Swaps in a Computed Minibinder Against the Flagellar Export Chaperone FliS

The binder covers a mostly helical face of its target, the flagellar export chaperone FliS from Syntrophobacteraceae. That face is a broad run of leucine, isoleucine, valine and aromatic side chains, broken by small residues and edged with charged ones. Everything reported here about structure and binding is calculated; nothing has been measured.

Target sequence: MTAYAVSACQEHDASTAEFLNLIVRCYDALIRDFQDAKQAHADGRENVLMDRVRHAQDILTELLIGLDYERGGEIAANLGRIYNYMLRELIALRAAKAQETLERMIRMAADLREAWVHVADAA

Starting binder sequence: MLLEEALKEFAELIKEKFSEEEEEGDPDLVEKFAKFIDEVFKKAEKYVEKLKEELGIEDEEEYEELKEELYKELAKFIAESTFKPFYKLKKVLE

Here is the predicted structure of the unmutated complex.
């Protein structure tokens, strides 16, 4: 491991449990963003809606970029398809469908979170 | 059987048996992922039960220690094989 990798890996060099908790926190943040976006849309606050959606897109992008397809195989591929789907839905988000779409994003993020909590609890 | 060898065999088992190439049906992609994780832990439990019988482990505390160690290795394998080590998640959560 190189010196720069050791420095960058201090966030990952903690324990497996800390890394998995960071992953769970990503899903917590996604759920919060989607809930806030849903409320902002209902309130007509377009600037808040756009800000929350952009933050959710940033989180999904980092999760997608972080996937290790060589080591993760079908697990990583499956997650990649999910993150890409969520990103496409957010990019194509329209006012008439926003409530329905954001509700679906919340359910997906919550289900993924629950699965990762199971992994984190084993660590 | 030595704990270290059991952990190595467990890692090989996970690599061999958890291929999504055998997936079926009409998948909700998220539900498929969650079921895959559950199946992985169920297979790990069966493996630990096999080791208990093969090694003649009758002490419940010794069995629970073996199970905890294998579950920690499974969690580590899932985390490290799914994501790259240079992940910048903390920055995006700010």
């Amino acid at each position: 491991m190189t010196a720069y990798a050791v420095s960058a890996c201090q966030e990952h060099d903690a324990s497996t449990a800390e890394f998995l908790n960071l992953i769970v926190r990503c899903y917590d943040a996604l759920i919060r963003d989607f809930q806030d976006a849903k409320q902002a849309h209902a309130d007509g606050r377009e600037n808040v809606l756009m800000d929350r959606v952009r933050h959710a897109q940033d989180i999904l992008t980092e999760l997608l970029i972080g996937l290790d397809y060589e080591r993760g195989g079908e697990i990583a591929a499956n997650l990649g398809r999910i993150y890409n789907y969520m990103l496409r839905e957010l990019i194509a988000l329209r006012a008439a469908k926003a409530q329905e779409t954001l509700e679906r994003m919340i359910r997906m993020a919550a289900d993924l979170r629950e699965a990762w909590v199971h992994v984190a609890d084993a660590a | 059987m030595l704990l270290e060898e059991a952990l190595k065999e467990f890692a090989e088992l996970i690599k061999e048996k958890f291929s999504e190439e055998e997936e079926e049906g009409d998948p909700d992609l998220v539900e498929k992922f969650a079921k895959f994780i559950d199946e992985v832990f169920k297979k790990a439990e069966k493996y630990v039960e096999k080791l208990k019988e093969e090694l003649g482990i009758e002490d419940e505390e010794e069995y629970e220690e073996l199970k905890e160690e294998l579950y920690k290795e499974l969690a580590k394998f899932i985390a490290e094989s799914t994501f790259k080590p240079f992940y910048k998640l903390k920055k995006v959560l700010e």

The starting binder is a 94-residue helical protein. Its helix 2 carries F33, which lies against the target's L79, L112, A115 and W116, and I37 and F41, which reach V119. Its helix 3 sets A75 and I78 near V119. In the loop that follows, F83 sits among the target's F19, I23, L63, G66, L67 and W116, and helix 4 adds L89, V92 and L93. Each step below is compared with the current lead, and its swaps are carried forward only if it comes out ahead.

Step 1 makes the swaps A75N + L93K, and comes out far behind in the prediction. In the lead, A75 on helix 3 touches the target's V119, A122 and A123, while L93 on helix 4 rests on the target's R25 and C26. With both changed, the binder has no reliable placement, so there are no new contacts to read. Asparagine is larger than alanine, and the space at position 75 may be too small for it. The starting design remains the lead.

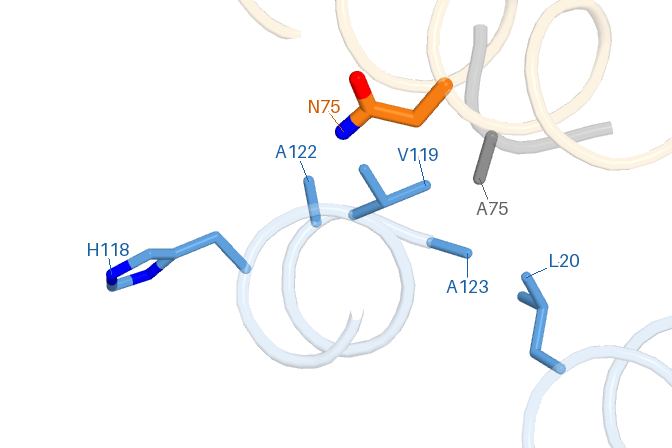
Close-up of A75N, with the old side chain in gray, the new one in orange and the target's L20, H118, V119, A122 and A123 in blue. Throughout, dashed lines are the polar contacts of just the one model drawn; some don't hold up in repeat predictions, and the text doesn't count them.

Step 2 makes the swaps K76Y + E80D, both on helix 3, and predicted affinity decreases. The contacts alone would not suggest it. K76 only grazes the target's T16, whereas Y76 lies against D13, T16, L20 and A123 and its side chain hydrogen-bonds to the backbone of D13. D80 hydrogen-bonds to the target's H12, and its own backbone does so to R71. Nothing in these contacts explains the result, and the lead is unchanged.

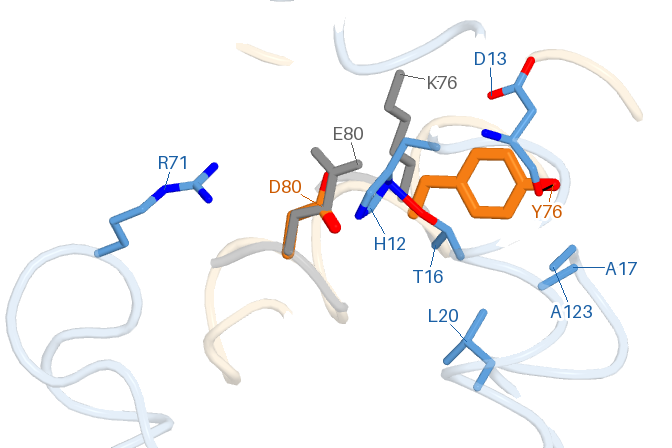
Close-up of K76Y and E80D with the target's H12, D13, T16, A17, L20, R71 and A123.

Step 3 makes the swaps Y71F + I78T, again on helix 3, and comes out behind. Position 71 has only a marginal contact with the target's A122 before and after. T78 keeps both of I78's partners, the target's W116 and V119, but threonine offers less hydrocarbon to them, which may weaken the contact. Elsewhere, the binder's K76 gains T16 and its Y87 loses G66. The swaps are not kept.

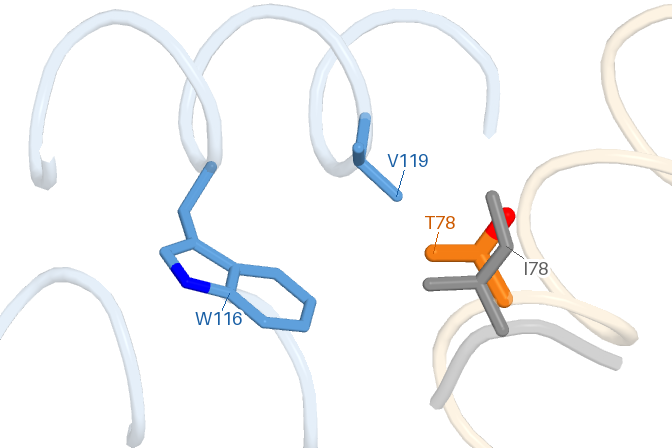
Close-up of I78T beside the target's W116 and V119.

Step 4 makes the swaps F33M + F83M, and predicted affinity decreases sharply. F33 faces the target's L79, L112, A115 and W116 from helix 2; F83, in the loop, is enclosed by F19, I23, L63, G66, L67 and W116. The altered binder finds no dependable position on the target. Methionine is nonpolar but has no aromatic ring, and that loss may matter at one or both sites. The lead stands.

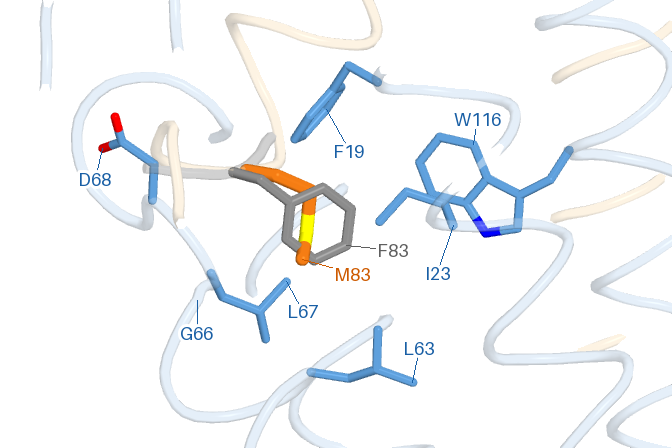
Close-up of F83M with the target's F19, I23, L63, G66, L67, D68 and W116.

Step 5 makes the swaps A34T + F83L, and also comes out far behind. A34 on helix 2 has little contact with the target, only a light touch on A115, while F83 has the crowded surroundings just described. The predicted complex again fails to settle. Leucine, like methionine, lacks the aromatic ring, a plausible reason, though A34T cannot be ruled out as a contributor. The lead does not change.

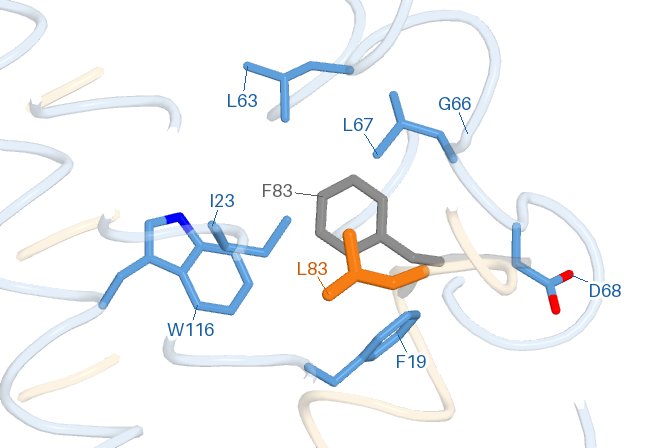
Close-up of F83L among the target's F19, I23, L63, G66, L67, D68 and W116.

Step 6 makes the swaps E20D + I78E, and predicted affinity falls by a large margin. E20 on helix 1 has no lasting contact with the target, but I78 sits against the target's W116 and V119. No trustworthy complex comes out of the calculation. A likely reason is that glutamate brings a negative charge to a nonpolar patch. Neither swap is carried forward.

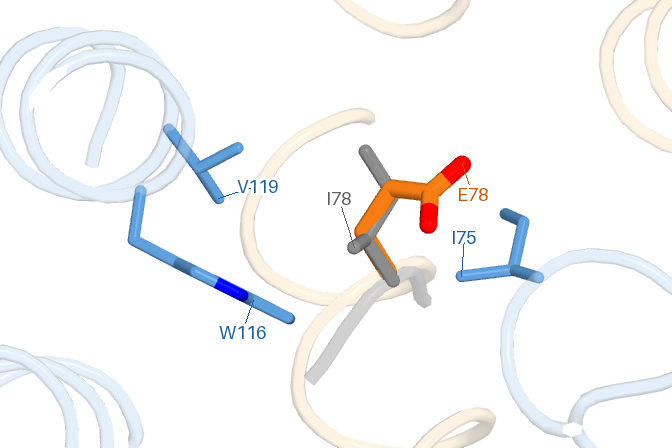
Close-up of I78E and the target's I75, W116 and V119.

Step 7 makes the swaps A75W + K76H, neighbors on helix 3, and comes out far behind. The lead's A75 fits against the target's V119, A122 and A123, and K76 lies at the edge near T16. The changed pair leaves the binder without a clear seat. Tryptophan is far bulkier than alanine, so crowding at position 75 is a reasonable inference. The starting design is still the lead.

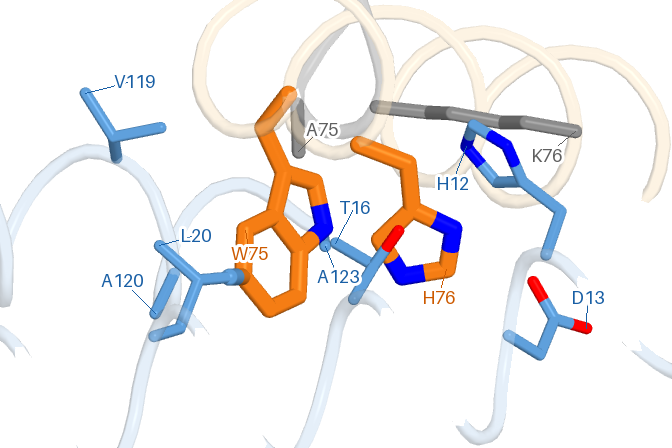
Close-up of A75W and K76H with the target's H12, D13, T16, L20, V119, A120 and A123.

Step 8 makes the swaps P27E + T82Q, and comes out ahead in the prediction. E27, on helix 2, has no steady contact with the target, as P27 had none. On helix 3, Q82 keeps the backbone hydrogen bond with the target's D68 and the packing on I75 and W116, then adds A76, whose backbone its side chain hydrogen-bonds. Glutamine's longer, polar side chain may account for that reach. Nearby contacts shift both ways: L29 gains the target's N78 and F33 gains I75, while K84 loses L67 and V92 loses E62. Both swaps are carried forward into the current lead.

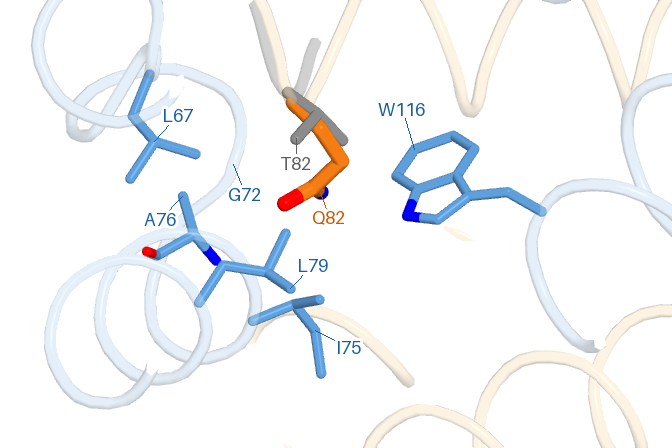
Close-up of T82Q with the target's L67, G72, I75, A76, L79 and W116.

Step 9 makes the swaps F33Y + S81L, and predicted affinity decreases sharply. F33 now touches the target's I75 as well as L79, L112, A115 and W116, and S81 on helix 3 pairs backbone to backbone with the target's G72. After the change no convincing placement is found. Tyrosine keeps the ring but adds a polar hydroxyl, which may sit badly among these nonpolar neighbors. The lead from step 8 holds.

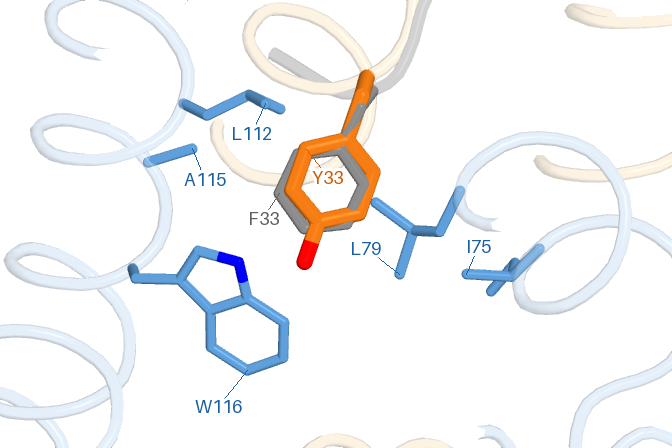
Close-up of F33Y with the target's I75, L79, L112, A115 and W116.

Step 10 makes the swaps A75K + L93V, and comes out far behind. A75 still lies on the target's V119, A122 and A123; L93 touches R25, C26 and now I59. Neither new residue has a dependable contact to report. Lysine is much longer than alanine, so lack of room at position 75 is again a possible cause, with L93V untested on its own. The lead is kept.

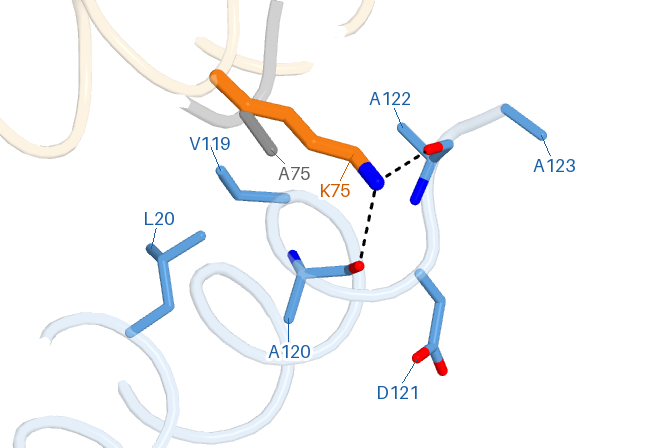
Close-up of A75K with the target's L20, V119, A120, D121, A122 and A123.

Step 11 makes the swaps F83Y + K84L, side by side in the loop, and predicted affinity drops by a large margin. Here the binder does find a place, but a shifted one. Y83 keeps only a backbone hydrogen bond with the target's G66 and loses the packing F83 had. L84 gives up K84's backbone bond to G66 for contact with F19 and L63. The backbone bonds from S81 to G72 and from Q82 to D68 go too. Tyrosine's polar hydroxyl may be unwelcome in so nonpolar a pocket. The lead is unchanged.

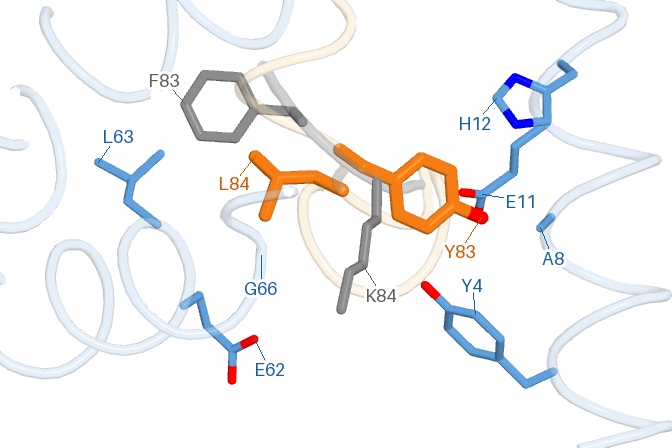
Close-up of F83Y and K84L with the target's Y4, A8, E11, H12, E62, L63 and G66.

Step 12 makes the swaps I78M + V92Y, and comes out far behind. I78 meets the target's W116 and V119; V92 on helix 4 packs on D58 and I59, and its backbone hydrogen-bonds to H55. The new version gives no believable complex. Methionine is nonpolar, so polarity cannot explain this loss at position 78; the bulk of tyrosine at 92 is one candidate. The swaps are dropped.

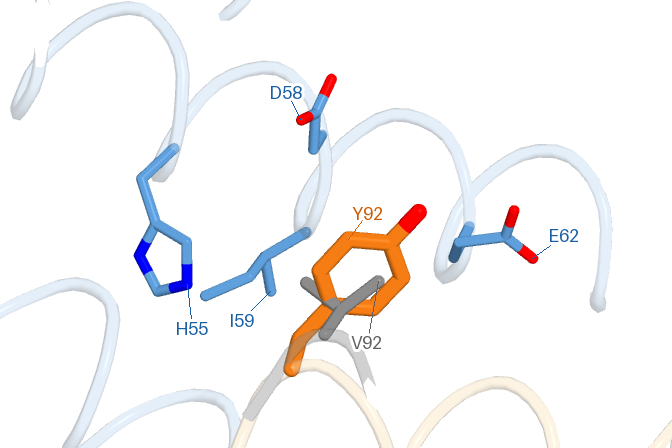
Close-up of V92Y beside the target's H55, D58, I59 and E62.

Step 13 makes the swaps A75L + P85M, and predicted affinity decreases sharply. A75 has its usual partners, V119, A122 and A123 of the target, and P85 in the loop touches H12. The binder is left without a firm placement. Leucine is as nonpolar as this patch, which points to size rather than polarity as the likelier difficulty at 75. The lead remains that of step 8.

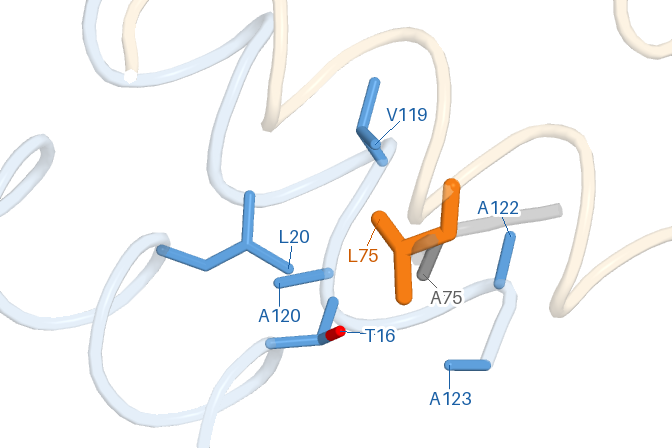
Close-up of A75L with the target's T16, L20, V119, A120, A122 and A123.

Step 14 makes the swaps L29N + A34V, both on helix 2, and comes out ahead. L29 packs on the target's N78, R81 and I82; N29 keeps N78 and I82, and its backbone gains a hydrogen bond to N78. V34 packs on the target's D111, where A34 barely met A115. Against this, the binder's K32 comes near the like-charged R81, and K88 loses E62. Polar asparagine may suit a spot beside N78 and R81 better than leucine does. Both swaps join the current lead.

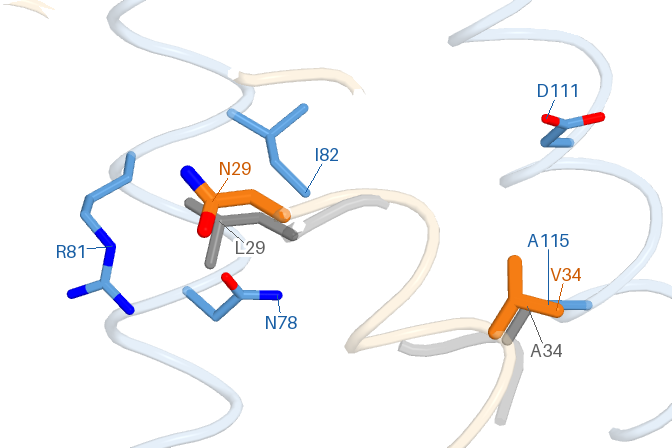
Close-up of L29N and A34V with the target's N78, R81, I82, D111 and A115.

Step 15 makes the swaps V30F + E80Q, and comes out far behind. V30 on helix 2 fits against the target's I82, M108 and L112, while E80 only skims H12 and R71. With the two changed, the binding position is lost. Phenylalanine is much larger than valine and may not fit there. The lead from step 14 stands.

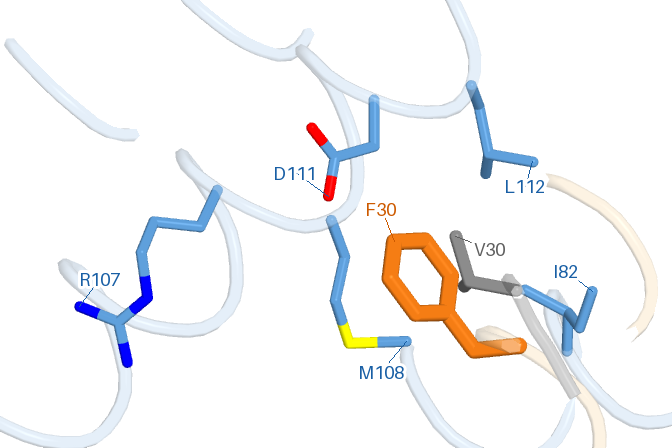
Close-up of V30F with the target's I82, R107, M108, D111 and L112.

Step 16 makes the swaps E80A + P85L, and predicted affinity decreases. Both new residues gain packing, A80 on the target's R71 and L85 on G66. Around them, S81 trades its backbone bond with G72 for one with D68, A75 loses V119 and A79 loses F19. These gains and losses do not settle why the design falls behind. The swaps are not kept.

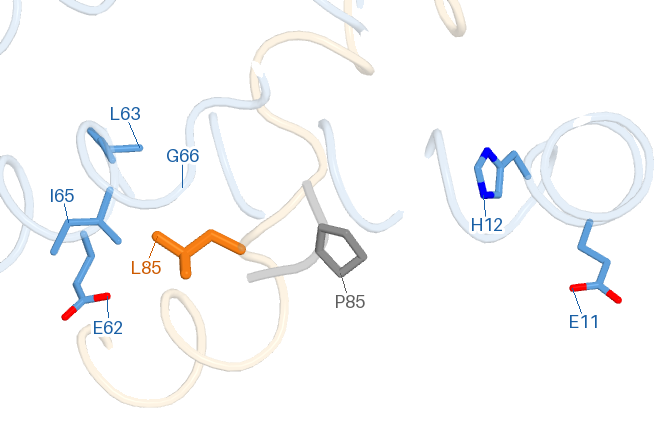
Close-up of P85L with the target's E11, H12, E62, L63, I65 and G66.

Step 17 makes the swaps D26I + K84L, and comes out behind. I26 on helix 2 adds the target's I82 and M108 to the Y85 contact that D26 had. L84 still touches G66 but loses K84's backbone hydrogen bond there and its packing on D68. E27, which in the lead forms a salt bridge with the target's R107, loses it, while E23 gains one with R81. Losing the attraction between opposite charges at E27 may contribute. The lead does not change.

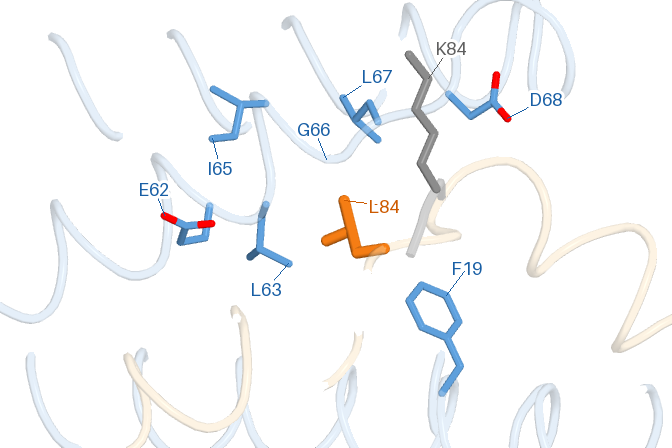
Close-up of K84L with the target's F19, E62, L63, I65, G66, L67 and D68.

The best design is therefore the one from step 14, carrying P27E + T82Q + L29N + A34V. It comes out far ahead of the starting binder in the prediction, though the share owed to each swap is unknown.

Final binder sequence: MLLEEALKEFAELIKEKFSEEEEEGDEDNVEKFVKFIDEVFKKAEKYVEKLKEELGIEDEEEYEELKEELYKELAKFIAESQFKPFYKLKKVLE

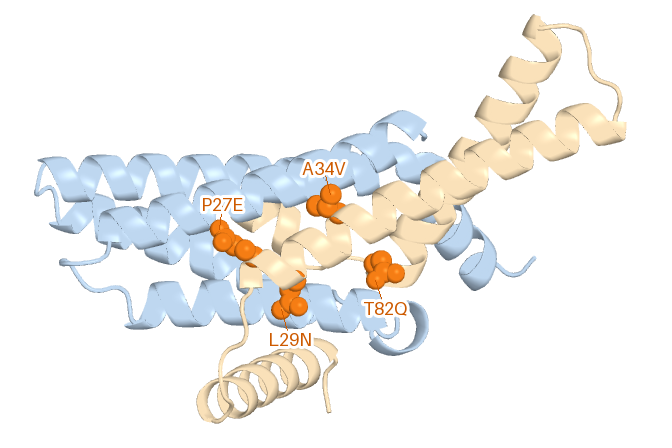
The whole final complex, with the target in pale blue, the binder in pale orange and the side chains that differ from the start as orange spheres.

What this target wants, as far as the predictions favor anything, is a nonpolar core with polar contacts around it. The loop position 83 favors phenylalanine, both aromatic and wholly nonpolar, among the target's F19, I23, L63, G66, L67, Y83 and W116; methionine, leucine and tyrosine all come out far behind there. Position 33 follows the same pattern with methionine and tyrosine. Position 75 favors a small alanine against V119, A122 and A123, since asparagine, tryptophan, lysine and leucine all fall far behind. Position 78 favors isoleucine over threonine, glutamate and methionine, and position 30 favors valine over phenylalanine. Every one of these swaps was made with another, so the lesson is firmest where several different partners give the same result, as at 75 and 83.

Around that core, the predictions favor glutamine at 82, asparagine at 29, valine at 34 and glutamate at 27, where it can face the target's R107, though each was seen only as part of a pair. Lysine at 84 is best left alone, as leucine there is behind in both pairings and loses the backbone bond to G66 each time. On helix 4, leucine at 93 and valine at 92 are the safer choices on thinner evidence. The things to avoid are bulk at 75, charge at 78, and a polar group or a missing ring at 33 and 83. New contacts at the edge, as at 76 and 80, are no assurance of a better prediction.